Mutating a nanobody against a (p)ppGpp synthase/HD superfamily hydrolase

The nanobody covered a patch of loops and helices on a (p)ppGpp synthase/HD superfamily hydrolase from Hyphomicrobiales. This surface combined two methionines, a glycine-rich loop with accessible backbone, and several charged and aromatic side chains. The structures and binding effects described here all came from computation, and none was measured.

Target sequence: MTYEAQLKKAIDIATKAHEGQSSKTGGPFIDHVRRVAEHVTGEDETLVAWLHDVVEKGPGWTFERLREEGFSQRVIDAVDAMSKRDGEDYFDFVRRSIESPLARPVKRADLTDNLAQMRQMGGDGGKFAEGLRILGETYPA

Starting nanobody: QVQLVESGGGLVQAGGSLRLSCAASGFTHGIDIMAWYRQAPGKEREWVAAIMAKTGSTKYADSVKGRFTISRDNAKNTVYLQMNSLKPEDTAVYYCYVEDYDDYWGQGTQVTVSA

Predicted structure:
Amino acid sequence: MTYEAQLKKAIDIATKAHEGQSSKTGGPFIDHVRRVAEHVTGEDETLVAWLHDVVEKGPGWTFERLREEGFSQRVIDAVDAMSKRDGEDYFDFVRRSIESPLARPVKRADLTDNLAQMRQMGGDGGKFAEGLRILGETYPA
Amino acid sequence: QVQLVESGGGLVQAGGSLRLSCAASGFTHGIDIMAWYRQAPGKEREWVAAIMAKTGSTKYADSVKGRFTISRDNAKNTVYLQMNSLKPEDTAVYYCYVEDYDDYWGQGTQVTVSA
Repeated sequence: MTYEAQLKKAIDIATKAHEGQSSKTGGPFIDHVRRVAEHVTGEDETLVAWLHDVVEKGPGWTFERLREEGFSQRVIDAVDAMSKRDGEDYFDFVRRSIESPLARPVKRADLTDNLAQMRQMGGDGGKFAEGLRILGETYPA
Repeated sequence: QVQLVESGGGLVQAGGSLRLSCAASGFTHGIDIMAWYRQAPGKEREWVAAIMAKTGSTKYADSVKGRFTISRDNAKNTVYLQMNSLKPEDTAVYYCYVEDYDDYWGQGTQVTVSA
């Protein structure tokens, strides 16, 4: 499957999975996903960005179902790294996500978008700012 | 332990008012955002309003703008939803949502608006 075919499929899956979902600041959740995808480079990073919340928030979606759709195990493992587990401490989750080299730039974009959205409502975005600090401390530029 | 206690739901005639409350306790981190969602029978849960805990900035769904007001009592960690000019289409279970580092949901309170 070509990258272009994979990208179209990832967008279609994310769009349907997040249909009717709102972010906590009220906008369509798919817009968050799109912005994250727009802020990464690389083909696999873009696929991961479109899919990054599908298993966590999409009804009926599993990592096995993503494999059945034809995504590589490399992409699926990064989506798994981006998926918070039940009862997982938020910062343990951030640390786990950024250990994946493929998920890391996607997690940076995800945290950056969440921080921007909270700041646009006048919040300080504390946990997202701390997540970005942990990332920068662990993987300095 | 985190606890969200919702109250204020009930039956009201169209054009009437209700005030919902959600008392939040047991948080070990600062609360970032507090919000109300609602779910009508056979529909998906829908975002209604949010307030930024620190700044008091608010945002509303278009369907409730001008009729509903979200507010917070900082001393009590309580969020309110003042619902005025109620319509039958506002009938739903209303859920309190609170986020610190994790997200938490209340059990819901029923609002029924009769014609």

Numbering runs sequentially along each chain, without an antibody scheme. Initially, the binder's CDR1 and CDR2 lay over target Met118 and Met121, framework Trp47 met the target loop around Lys24, and CDR3 reached target Phe91 and Lys127. Each mutant was made from and compared with the best design so far, called the parent sequence.

1. Mutating Asp32 to Phe in CDR1 and Met52 to Tyr in CDR2 had a strongly negative predicted effect. Both original residues had touched target Met118, and Met52 also reached target Met121 and Gly123. The mutant could not be placed reliably, so crowding by the two rings was only a possible explanation.

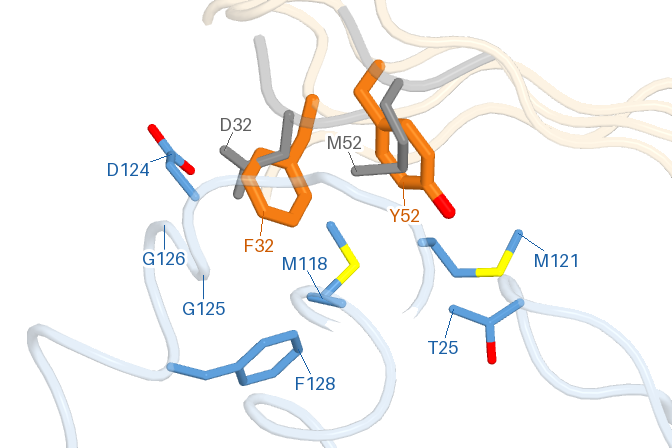
Asp32 to Phe and Met52 to Tyr, with old side chains gray, new ones orange, and target residues including Met118, Met121 and Asp124 blue. These views use one predicted model apiece and draw its polar contacts as dashes; a bond that most other predictions lack is treated as absent in the text.

2. With Met52 to Tyr and, in CDR3, Glu99 to Leu, the nanobody was predicted to bind much more weakly. The pair replaced a flexible contact to the target methionines and removed the carboxylate that bridged target Lys24 and Lys127. Again no dependable complex emerged, which cast suspicion on the shared tyrosine without isolating it.

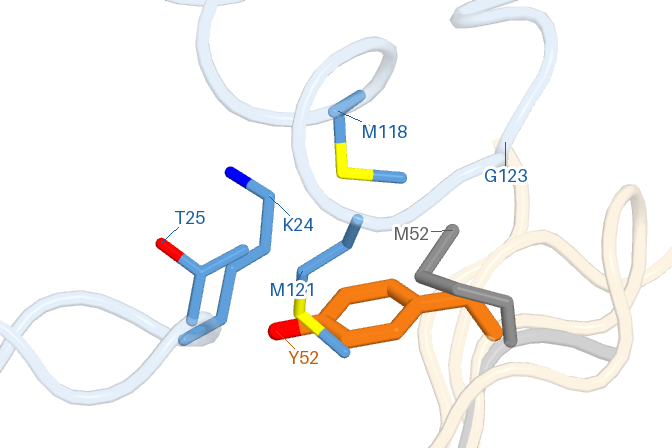
Met52 to Tyr, overlaid on the parent's pose beside target Met118, Met121 and Gly123.

3. The CDR2 mutant carrying Ser57 to Thr and Lys59 to Asn was predicted to bind more tightly, and it became the parent sequence. Thr57 packed against target Met121, where serine had made a hydrogen bond to the backbone. Asn59 gave up the lysine's contact with that methionine but kept its hydrogen bond to the backbone of target Thr25. Elsewhere, binder Asp32 settled against target Gly123 and Asp124, and framework Glu44 met target Pro59, while binder Tyr101 left target Lys127. The added methyl and the shorter, neutral donor may each have helped.

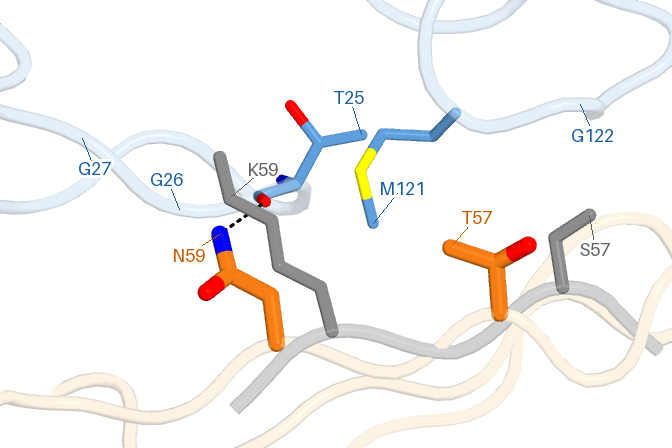
Ser57 to Thr and Lys59 to Asn near target Thr25, Gly26 and Met121.

4. For Met52 to Leu, the predicted effect was large and negative. Leucine touched target Met118 and Met121 just as methionine had, so its own contacts did not explain the result. Binder Asp32, however, lost its packing against target Met118 and Gly123 and its hydrogen bond to the backbone of target Asp124, suggesting that leucine's shape disturbed the seating of CDR1.

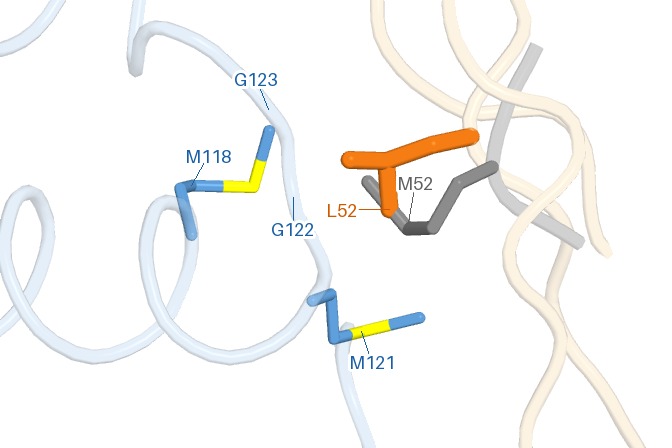
Met52 to Leu against target Met118, Met121 and Gly123.

5. Changing Asp32 to Tyr gave a mutant predicted to bind far more weakly. The aspartate had hydrogen bonded to the backbone of target Asp124 and Gly125. Tyrosine kept contact with target Met118 but lay against target Gly126 and Lys127, bonding to the latter's backbone, and binder Ile33 lost its contact with that methionine. A short carboxylate probably suited this loop better, despite the target's nearby negative charge.

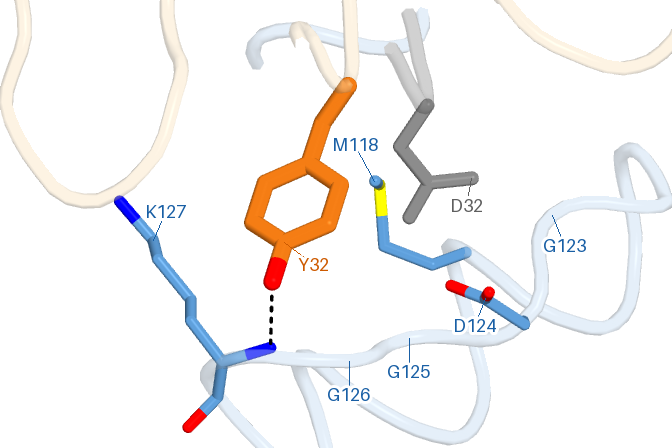
Asp32 to Tyr beside target Met118 and the stretch from Gly123 to Lys127.

6. Asp32 to Phe, combined with the reversion Asn59 to Lys, had a strongly negative predicted effect. Phe32 packed against target Met118, Gly125 and Phe128, but its ring could not replace the aspartate's hydrogen bonds. Lys59 still bonded to target Thr25 and regained target Met121. The tyrosine result made position 32 the likelier cause, although the reversion may have contributed.

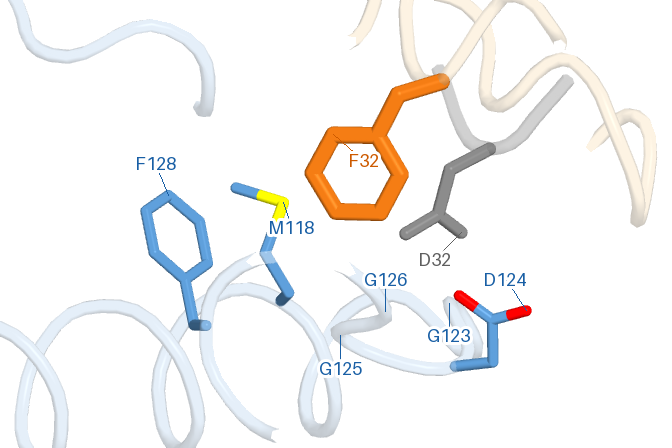
Asp32 to Phe among target Met118, Asp124, Gly125 and Phe128.

7. A CDR3 mutant with Glu99 to Leu and Asp103 to Thr was predicted to bind much more weakly. Both acids had formed salt bridges with target Lys127, and Glu99 another with target Lys24. Removing both may have left these lysines poorly matched, but the modelled complex was too uncertain to show new contacts, and neither mutation could be singled out.

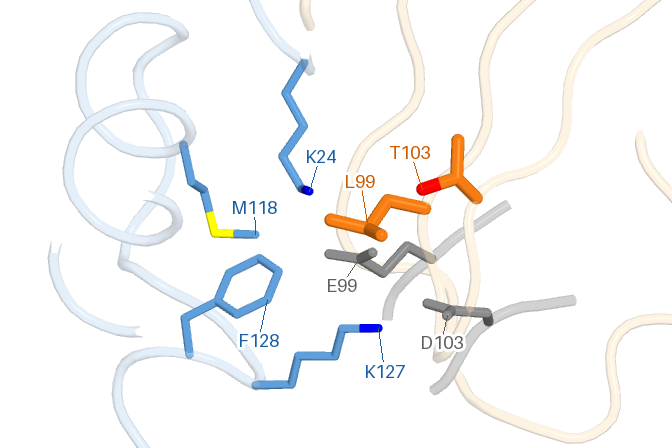
Glu99 to Leu and Asp103 to Thr near target Lys24, Lys127 and Phe128.

8. The predicted effect of Tyr101 to Gln was negative. This CDR3 ring had rested against target Phe91, Gly126 and Glu130, whereas glutamine only grazed target Phe91 and Lys127. A flexible amide presumably could not supply the broad packing face of an aromatic ring.

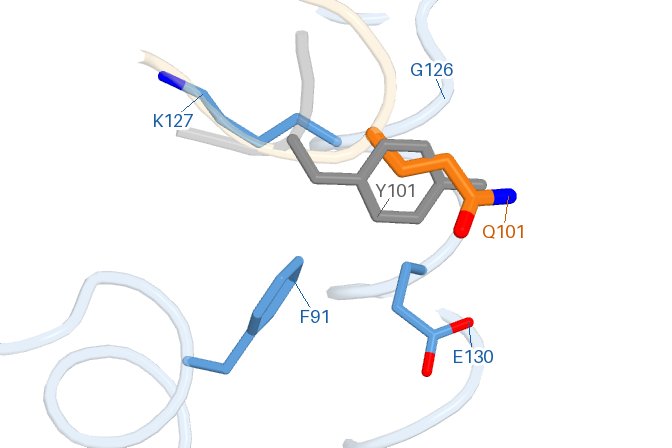
Tyr101 to Gln with target Phe91, Gly126, Lys127 and Glu130.

9. Met52 to Ile had a positive predicted effect and was carried into the parent sequence. Isoleucine kept contact with target Met121 and exchanged target Met118 for Gly123, while binder Asp103 lost its salt bridge to target Lys127. Since the equally large leucine had fared so differently, shape seemed to matter more than hydrophobicity, with branching close to the backbone perhaps fitting this loop better.

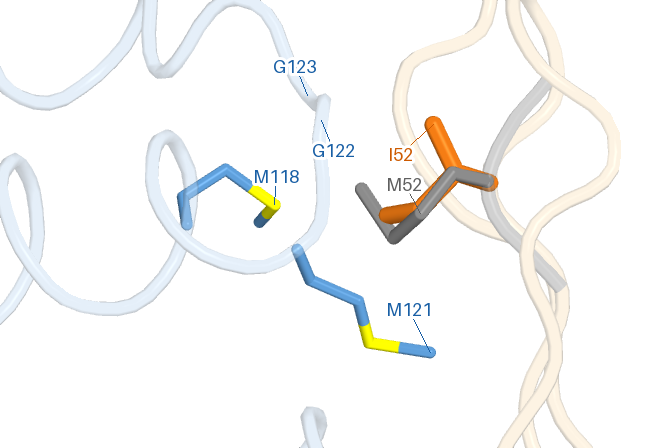
Met52 to Ile against target Met118, Met121 and Gly123.

10. His29 to Asn left predicted binding essentially unchanged and was not kept. Neither side chain at this CDR1 position made a lasting contact with the target. Binder Asp102 gained a hydrogen bond to the backbone of target Tyr90, without evident benefit.

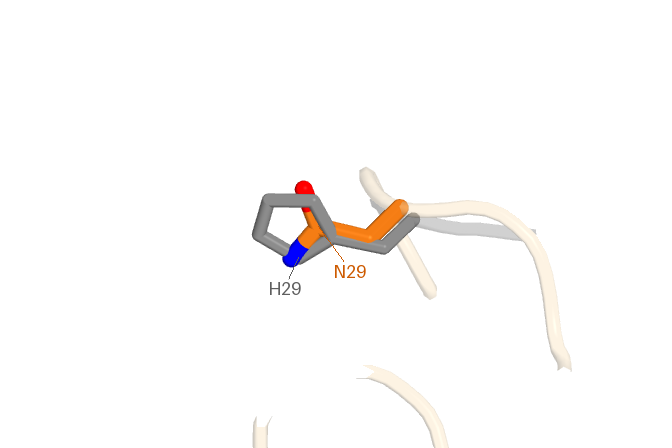
His29 to Asn, with no target residue near enough to be drawn.

11. With Asp103 to Leu, the nanobody was predicted to bind far more weakly. In this parent the aspartate only brushed target Lys84 and Lys127, and leucine only brushed the latter, so direct contacts did not account for so large a loss. An acid near two lysines may have offered a longer-range attraction that leucine lacked.

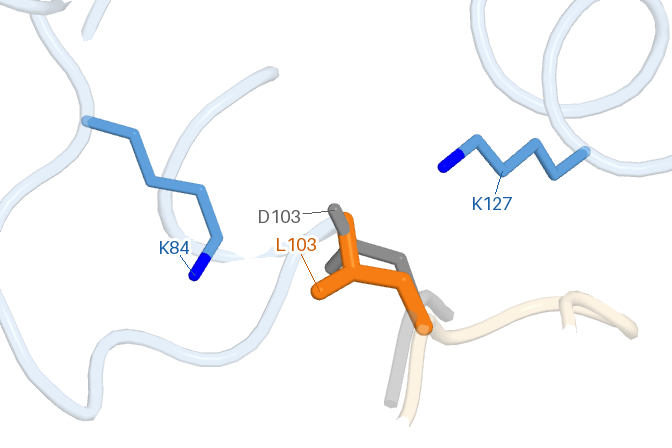
Asp103 to Leu near target Lys84 and Lys127.

12. Together, Tyr97 to Leu and Glu99 to Arg in CDR3 had a large negative predicted effect. Leu97 packed against target Lys24, which the tyrosine had hardly reached. Arg99 touched target Phe128 but replaced two salt bridges with a positive charge beside target Lys127, and binder Asp32 lost both hydrogen bonds to the target backbone. Repulsion was a plausible cause, though neither mutation was tested alone.

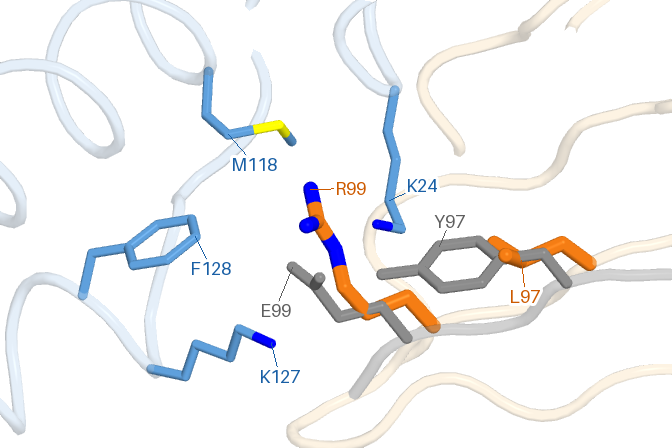
Tyr97 to Leu and Glu99 to Arg facing target Lys24, Lys127 and Phe128.

13. The mutant combining Ile33 to Leu in CDR1 with Asp102 to Gln in CDR3 was predicted to bind more tightly and became the parent sequence. Leu33 kept target Lys24 and Met118 while releasing target Thr25. Asp102 had sat near the like charge of target Asp89; glutamine instead hydrogen bonded to that acid, packed against target Tyr90 and bonded to its backbone. Binder Asp103 also recovered its salt bridge to target Lys127. Turning repulsion into hydrogen bonding offered the simplest explanation, but the credit belonged to the pair.

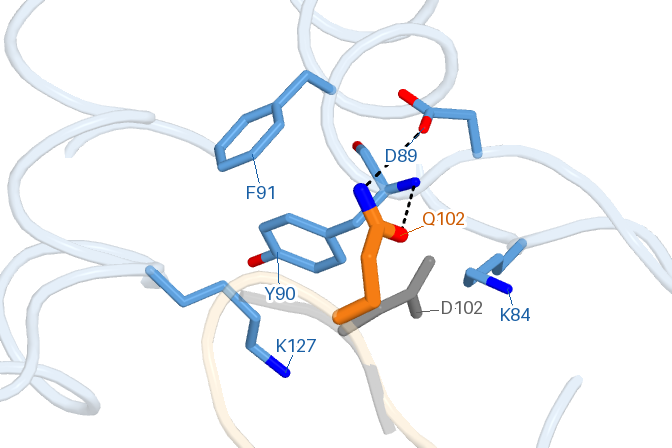
Asp102 to Gln beside target Asp89, Tyr90 and Phe91.

14. For Tyr97 to His with Asp103 to Phe, the predicted effect was strongly negative. Tyr97 had by now formed a hydrogen bond to target Lys24, whereas histidine made no persistent contact. Phe103 traded the salt bridge for packing against target Tyr90 and Lys127, and binder Trp47 lost its bond to the backbone of target Lys24. The new packing apparently did not compensate for the lost polar interactions.

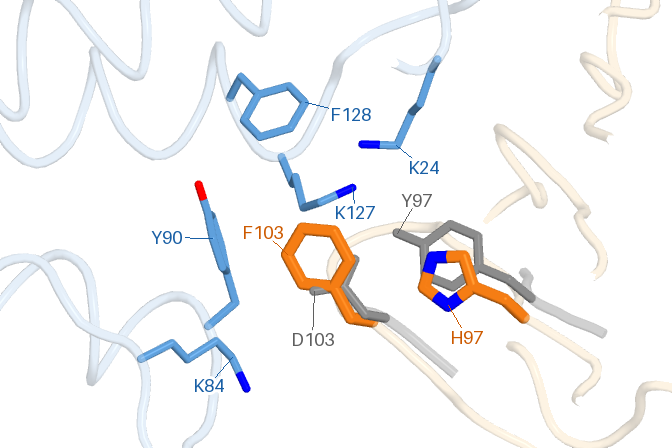
Tyr97 to His and Asp103 to Phe with target Lys24, Tyr90 and Lys127.

15. Glu99 to Ile was predicted to bind about as tightly as the parent sequence, which was retained. Isoleucine packed against target Lys24 and gave up the salt bridges to it and to target Lys127; binder Lys54 also lost its bridge to target Asp124. The glutamate's bridges thus appeared dispensable, perhaps because they barely repaid the cost of stripping water from the charges.

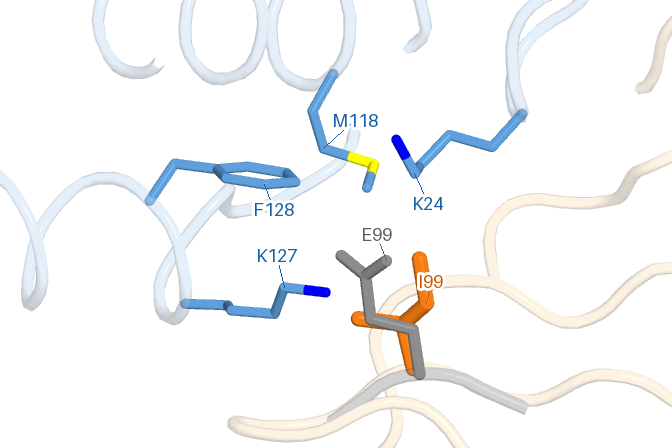
Glu99 to Ile near target Lys24, Lys127 and Phe128.

The best design was mutant 13, predicted to bind much more tightly than the starting nanobody. It carried Ile33 to Leu, Met52 to Ile, Ser57 to Thr, Lys59 to Asn and Asp102 to Gln.

Final nanobody: QVQLVESGGGLVQAGGSLRLSCAASGFTHGIDLMAWYRQAPGKEREWVAAIIAKTGTTNYADSVKGRFTISRDNAKNTVYLQMNSLKPEDTAVYYCYVEDYQDYWGQGTQVTVSA

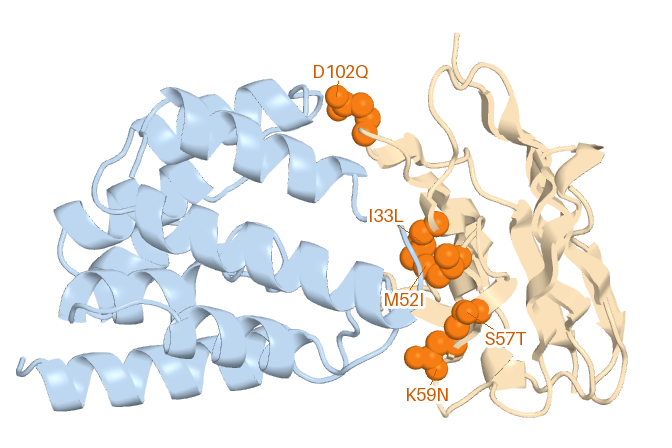
The final complex, with the target pale blue, the binder pale orange and the side chains that differ from the start as orange spheres.

Over the target's methionines and glycine-rich loop, the predictions favored compact binder side chains: Asp32 to accept hydrogen bonds from the backbone, and the beta-branched Ile52 to pack. Thr57 against target Met121, Asn59 bonding to target Thr25, and the aliphatic Leu33 also fitted, although each was gained as part of a pair. Framework Trp47 lay along the target's Lys24 loop but was never varied.

In CDR3, the predictions favored an aromatic Tyr101 against target Phe91, an acidic Asp103 near target Lys127 and, on evidence from paired mutations, a neutral Gln102 beside target Asp89 and Tyr97 near target Lys24. Position 99 accepted either glutamate or isoleucine. They disfavored aromatic rings at binder position 32, leucine at 52, glutamine at 101 and hydrophobic replacements at 103, and, less certainly, tyrosine at 52 and arginine or leucine at 99.